# Nanobody design against a DUF2237 domain-containing protein

The target is a DUF2237 domain-containing protein, and the sequence used may represent a single domain. Its site is mostly loops, with a short strand and one helical residue, and mixes hydrophobic and charged side chains.

Target sequence: MTDDLEDRNVYGTELEPCSTDPMTGFLRDGCCRRVEGDRGRHEICAVMTEEFLRFSRAQGNDLVTPRPEFEFPGLEPGDRWCLCVARWLEAVEADSAPPVVLEATHEAVLRDVEPDLLRDHEHEGRVDSGSGTEE

Starting binder, a 121-residue nanobody (VHH): QVQLVETGGGSVQAGDSLTLSCAASERISDFAGLGWYRQVPGKEREPVAALIVFVDRTNYADSVEGRFTISRDNAKNTMYLRMSSLKPEDTAVYYCAAVDPGGDSYNNFYWGQGTQVTVSS

Folding the sequences together gives this model.
């Protein structure tokens, strides 16, 4: 778990944090890590949209209602969240998938998701990629 | 189908202790969260205690902090709520809950049938 060499993003570089406000990640550490025992595979850093939140709620994945007792704050459009791979793919099938932040999305996703599909949904963030990198 | 069954409810006096049990039909270590909720007629079900399973972290409603303790026994597939220093305001139907491991949110619950706790002054 503490071995930094094991957490890489889909570009093969160091996995960047997805969000600490809201605090996300299966381990509640802000990162979309691959974790043994995480059946949902909370490995995709997605940027919430109103459309996705509505769609996902209708599919039984209510991301809007807060559950502070489980440290789940309820999400609003614009929030970043480590989504389950299957929930993201479900949304892709329905043409409702939120954009993804690839620098914060774990490379393990590539076992199940084609790179081109991820790239087609890459969050547009020319300046806001945080490193000053151009997109 | 996941089944949760509460036991241990009853009538007690203010100041007494009571422990609720919730037996699960599946391994409780497999859920994303475990919790106890309570409901007074005419009001919405409210959280009492919660356990975030993988990080083994507990949270409590302000009204019960320091008096109630959620715990579990993975070998018995059972979670518990130990309630001490009970007050008449704790009178409610208590429900155990488990959160489906396959989702992103903590809103996909399996619920028990509930057990009544009545605290007389």
């Amino acid at each position: 778990m503490t071995d930094d060499l094991e957490d890489r993003n889909v570009y093969g570089t160091e996995l960047e944090p997805c969000s600490t406000d809201p605090m996300t990640g299966f381990l509640r550490d802000g990162c979309c890590r691959r974790v043994e025992g995480d059946r949902g595979r909370h490995e995709i850093c997605a940027v919430m949209t109103e459309e996705f939140l509505r769609f996902s709620r209708a599919q039984g994945n209510d991301l809007v209602t807060p559950r502070p007792e489980f440290e789940f704050p309820g999400l609003e459009p614009g929030d970043r969240w480590c989504l389950c791979v299957a929930r993201w793919l479900e949304a892709v099938e329905a043409d409702s998938a939120p954009p993804v932040v690839l620098e914060a999305t774990h490379e393990a996703v590539l076992r199940d998701v084609e790179p081109d599909l991820l790239r087609d949904h890459e969050h547009e963030g020319r300046v806001d990629s945080g490193s000053g990198t151009e997109e | 189908q996941v089944q949760l069954v509460e036991t241990g409810g009853g009538s007690v006096q203010a100041g007494d202790s009571l422990t609720l049990s919730c037996a699960a039909s599946e391994r409780i270590s497999d859920f994303a969260g475990l919790g106890w909720y309570r409901q007074v007629p005419g009001k919405e079900r409210e959280p009492v205690a919660a356990l975030i399973v993988f990080v083994d972290r507990t949270n409590y409603a302000d009204s019960v902090e320091g008096r109630f303790t959620i715990s579990r026994d993975n070998a018995k597939n059972t979670m518990y709520l130990r309630m001490s220093s009970l007050k008449p305001e704790d009178t409610a139907v208590y429900y155990c809950a488990a959160v489906d491991p396959g989702g992103d949110s903590y809103n996909n619950f399996y619920w028990g049938q509930g057990t009544q706790v009545t605290v007389s002054s």

Residues are numbered sequentially along each chain, without an antibody scheme. Every structure and outcome here is computed; none comes from measurement. Each candidate is built on, and compared with, the current lead, which is initially the starting binder.

## CDR2 and the loops around Leu27 and Glu71

F54G is predicted to strengthen binding. The binder's Phe54, in CDR2, rests against the target's Phe26, Leu27 and Val35, whereas glycine only grazes Phe26 and Leu27. The contacts do not explain the gain, though glycine may let the loop turn more comfortably. This candidate becomes the current lead.

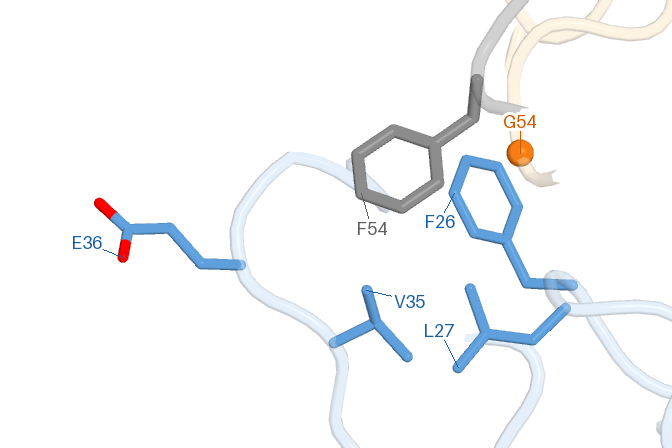
F54G near target Phe26, Leu27, Val35 and Glu36, with the old side chain gray, the new one orange and target residues blue. These views use one predicted model apiece and draw its polar contacts as dashes; the text follows the consensus of the predictions, so the two can differ.

The I52H/R57H candidate is probably a worse binder, by prediction, and is dropped. In CDR2, Ile52 lies against the target's Phe70 and Glu71, while His52 keeps Phe70 and hydrogen-bonds to target Arg28. Arg57's salt bridge to Glu71 becomes a hydrogen bond, and the binder's Asn59 loses its bond to that glutamate. A weaker hold on Glu71 is a plausible cause.

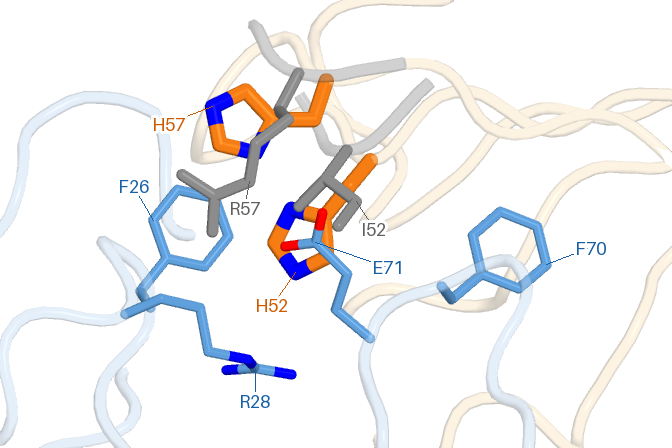
I52H/R57H with target Phe26, Arg28, Phe70 and Glu71.

With N59L/Y106E, the modelled association deteriorates, so the current lead stays. Leucine touches the target's Glu71 but cannot reproduce Asn59's hydrogen bonds to it and to the Glu69 backbone. In CDR3, Tyr106 hydrogen-bonds to target Arg28 and nestles among Arg67, Phe70 and Phe72. Glutamate forms a salt bridge with Arg28 but loses Phe72. Either substitution could be responsible.

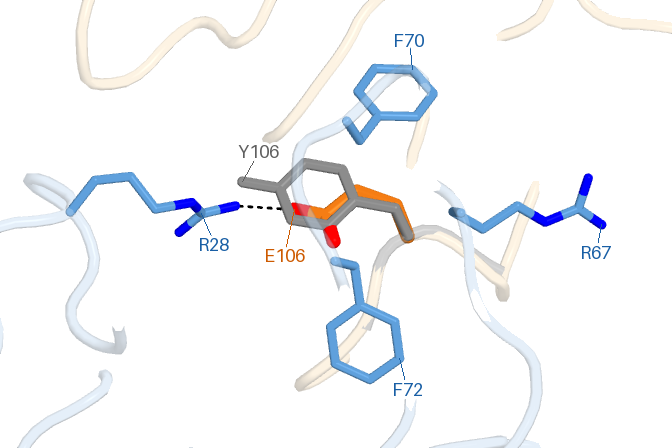
Y106E with target Arg28, Arg67, Phe70 and Phe72.

## CDR3 between Arg39 and Arg67

Once G102Y/F109L is in the sequence, predicted affinity is higher. Gly102 offers the target little, whereas tyrosine lies against its Arg39 and Gly40 and makes a backbone hydrogen bond to Arg87. Leu109 gives up most of the phenylalanine's contact with target Arg67 and Phe70, and the binder's framework Tyr37 gains a hydrogen bond to Arg67. The new ring may supply useful surface, but neither substitution is tested alone. Both enter the current lead.

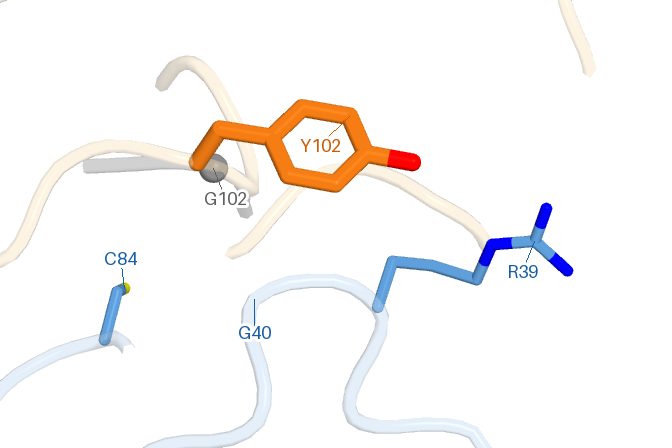
G102Y with target Arg39, Gly40 and Cys84.

D30N/N107D is computed to destabilize binding and is not kept. In CDR1, position 30 loses most of its contact with the target's Arg39. Asn107 hydrogen-bonds to target Arg67 and the backbone of Asp62 and Thr65. Aspartate forms a salt bridge with Arg67, but gives up those backbone bonds and brings negative charge beside Asp62, which may outweigh the bridge.

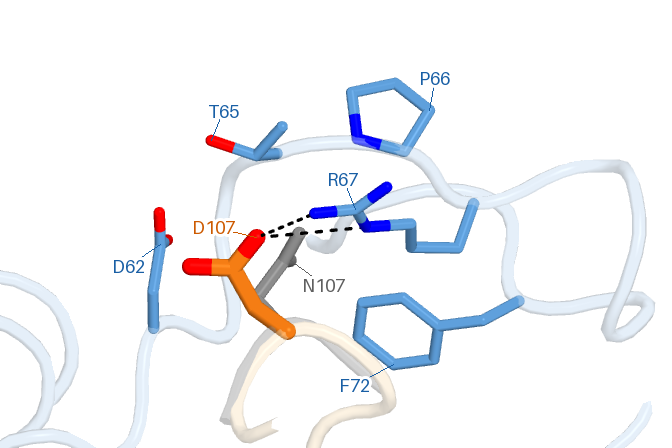
N107D with target Asp62, Thr65, Pro66, Arg67 and Phe72.

L109K leaves predicted binding about as it is. Leu109 only brushes the target's Arg67 and Phe70, and lysine finds no lasting partner. A few contacts elsewhere disappear, including the bond from binder Tyr37 to Arg67, without evident cost. The position appears peripheral, and the current lead keeps leucine.

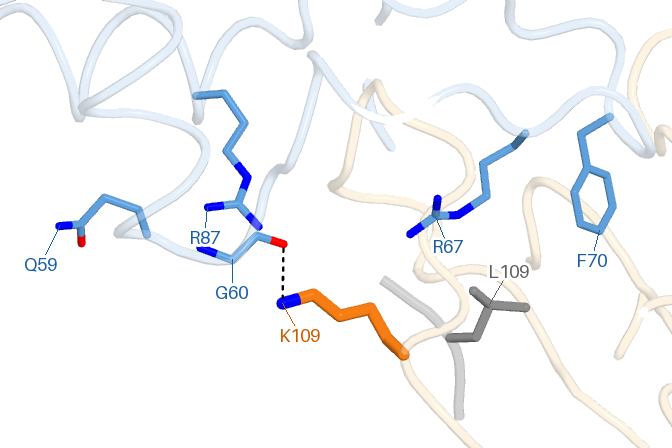
L109K with target Gln59, Gly60, Arg67, Phe70 and Arg87.

## CDR1 and CDR2 from Phe26 to Phe70

V55I is probably a neutral change in the model. Both side chains sit against the target's Leu27 and Arg28, so the extra methyl group seems to reach nothing new. Val55 stays in CDR2.

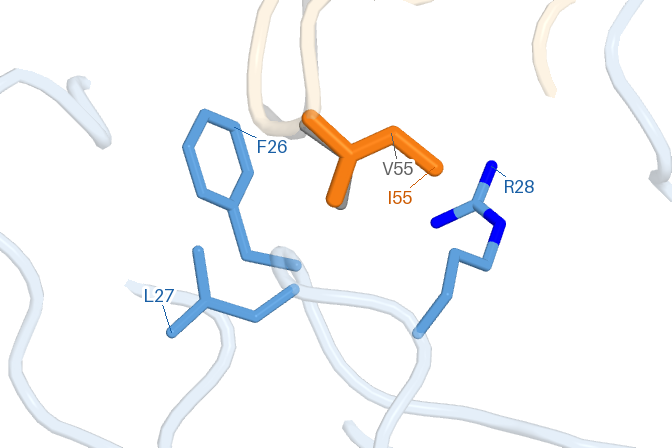
V55I with target Phe26, Leu27 and Arg28.

With D30N/G35R, the predicted association deteriorates sharply, and the pair is discarded. Asn30 still touches the target's Arg39. Where Gly35 hardly meets target Phe70, arginine presses against it and forms a salt bridge with Glu69. However, the binder's Tyr37 loses its hold on Glu69 and Arg67. The long side chain may displace that framework contact, although D30N could share the blame.

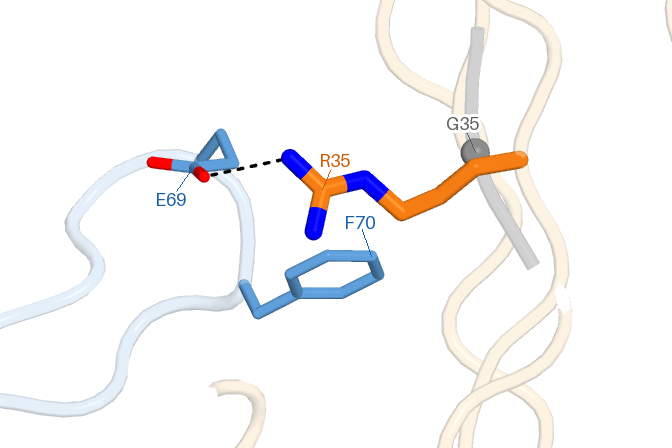
G35R with target Glu69 and Phe70.

Once G33F is in place, affinity is expected to be lower, so glycine stays. Gly33 only skims the target's Phe70, while the ring reaches Phe26, Arg28 and Phe70. Meanwhile, binder Asp30 loses target Arg39, binder Val55 loses Arg28, and binder Tyr102 loses Gly40. The added bulk may push neighboring loops out of position.

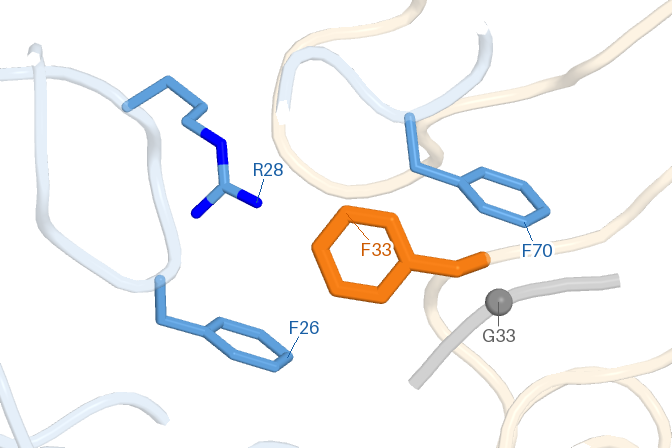
G33F with target Phe26, Arg28 and Phe70.

L34R is predicted to destabilize binding and is set aside. Both residues make only glancing contact with the target's Phe70, so the interface offers no explanation. This position commonly faces the nanobody's core, where a charge would be poorly accommodated.

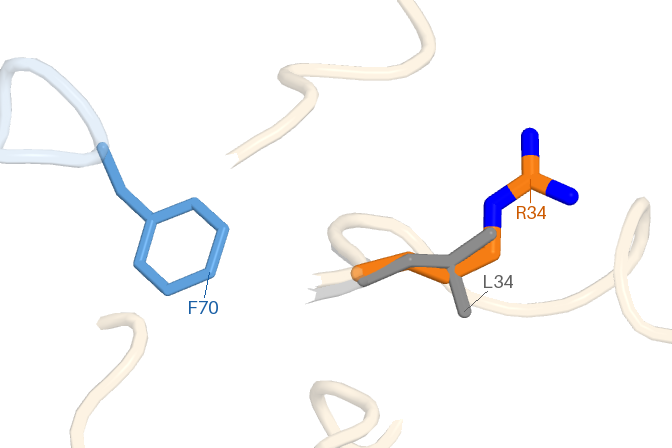
L34R with target Phe70.

## The loops facing His42, Asn61 and Glu71

Y102F leaves computed binding essentially as it is. Phenylalanine keeps the contacts with the target's Arg39 and Gly40 and the backbone bond to Arg87, so the hydroxyl appears dispensable. The current lead retains tyrosine.

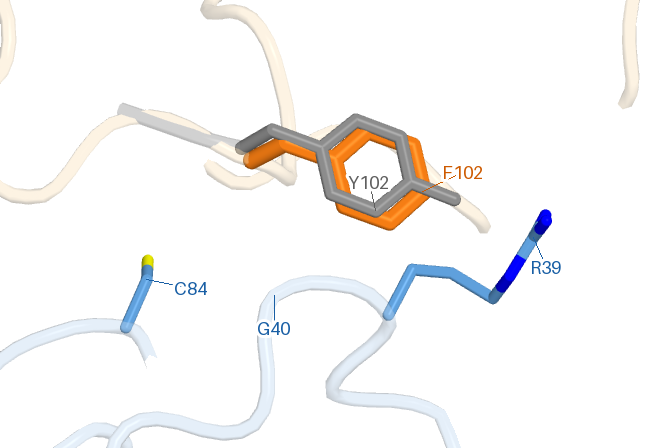
Y102F with target Arg39, Gly40 and Cys84.

G103S is probably neutral for predicted binding. Gly103's backbone hydrogen-bonds to the target's His42, whereas serine only brushes His42 and Asn61. The binder's Pro101 also loses a backbone bond to target Gly40, while binder Asn107 gains contact with Arg67. These shifts may offset one another, and glycine is kept.

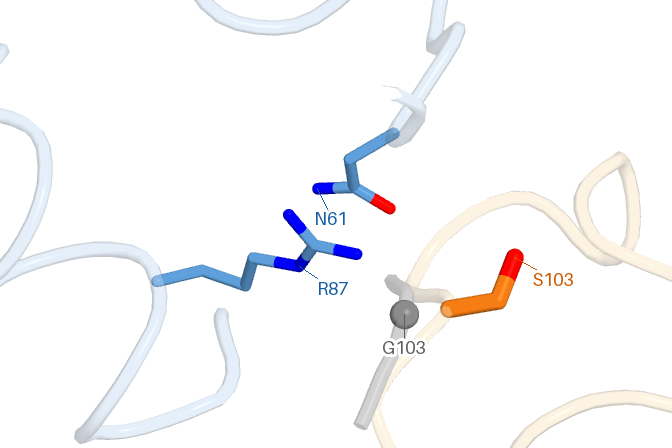
G103S with target Asn61 and Arg87.

With G33A/R57N, modelled binding deteriorates, and the current lead stands. Ala33 adds contact with the target's Phe70, but Asn57 offers Glu71 a hydrogen bond in place of a salt bridge. In CDR3, Tyr102 loses target Gly40 and Arg87, and Asp104 loses its backbone bond to Trp81. Both substitutions echo earlier losses at these positions, so neither can be singled out.

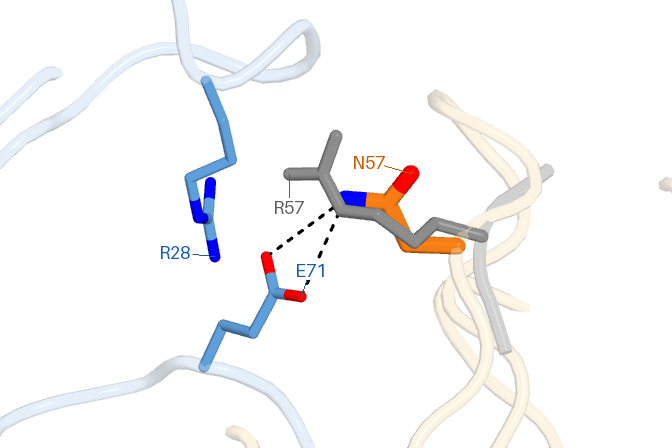
R57N with target Arg28 and Glu71.

Once L34Q/N59R is introduced, predicted affinity is lower, and the pair is left out. Gln34, like leucine, scarcely reaches the target's Phe70, and may put a polar group in the binder's core. Arg59 forms a salt bridge with target Glu71 but, like Leu59 earlier, lacks asparagine's bond to the Glu69 backbone. Either could account for the decline.

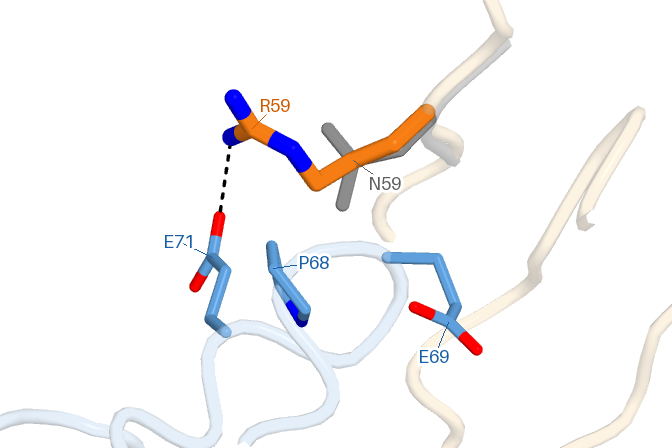
N59R with target Pro68, Glu69 and Glu71.

A32K/D104S is computed to stabilize binding. Ala32 has no consistent partner, while lysine reaches from CDR1 to hydrogen-bond with the target's His42. Ser104 keeps aspartate's backbone bonds to target Asn61 and Trp81, its contact with Leu83 and its bond to the Cys84 backbone, but loses the side-chain bond to Asn61. The gain could come from the new lysine bond, from removing a charge beside hydrophobic Leu83, or both. The pair joins the current lead.

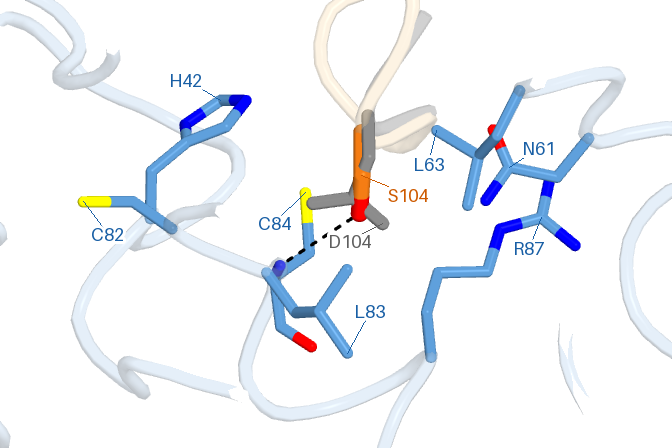
D104S with target His42, Asn61, Leu63, Cys82, Leu83, Cys84 and Arg87.

## The whole interface

The best design carries A32K/F54G/G102Y/D104S/F109L. It is predicted to bind far better than the starting nanobody, and its interface is modelled with confidence.

Final sequence: QVQLVETGGGSVQAGDSLTLSCAASERISDFKGLGWYRQVPGKEREPVAALIVGVDRTNYADSVEGRFTISRDNAKNTMYLRMSSLKPEDTAVYYCAAVDPYGSSYNNLYWGQGTQVTVSS

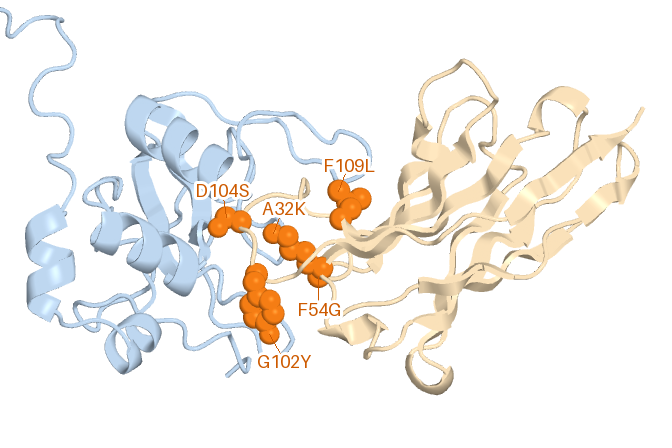
The final complex, with the target pale blue, the binder pale orange and side chains that differ from the start shown as orange spheres.

## What the target wants from a binder

The predictions favor surrounding the target's Phe70 with hydrophobic side chains, here the binder's Ala50, Ile52, Val99 and Tyr106. Beside them, binder Tyr37 holds target Glu69 and Arg67, while Arg57 and Asn59 give Glu71 a positive charge and a hydrogen bond.

In the binder's CDR3, the favored pattern is an aromatic ring at 102 against target Arg39, a small polar residue at 104 along the Trp81–Cys84 strand, and a neutral amide at 107 near Asp62. Glycine is preferred to phenylalanine at binder position 54, and Lys32 is favored together with Ser104. Positions 55, 103 and 109 tolerate the alternatives tried.

The predictions argue against enlarging the binder's Gly33 or Gly35, or making Leu34 polar, although some of this evidence comes from paired substitutions. A new salt bridge is not enough in itself: every candidate that gains one also loses existing hydrogen bonds and is predicted to bind less well.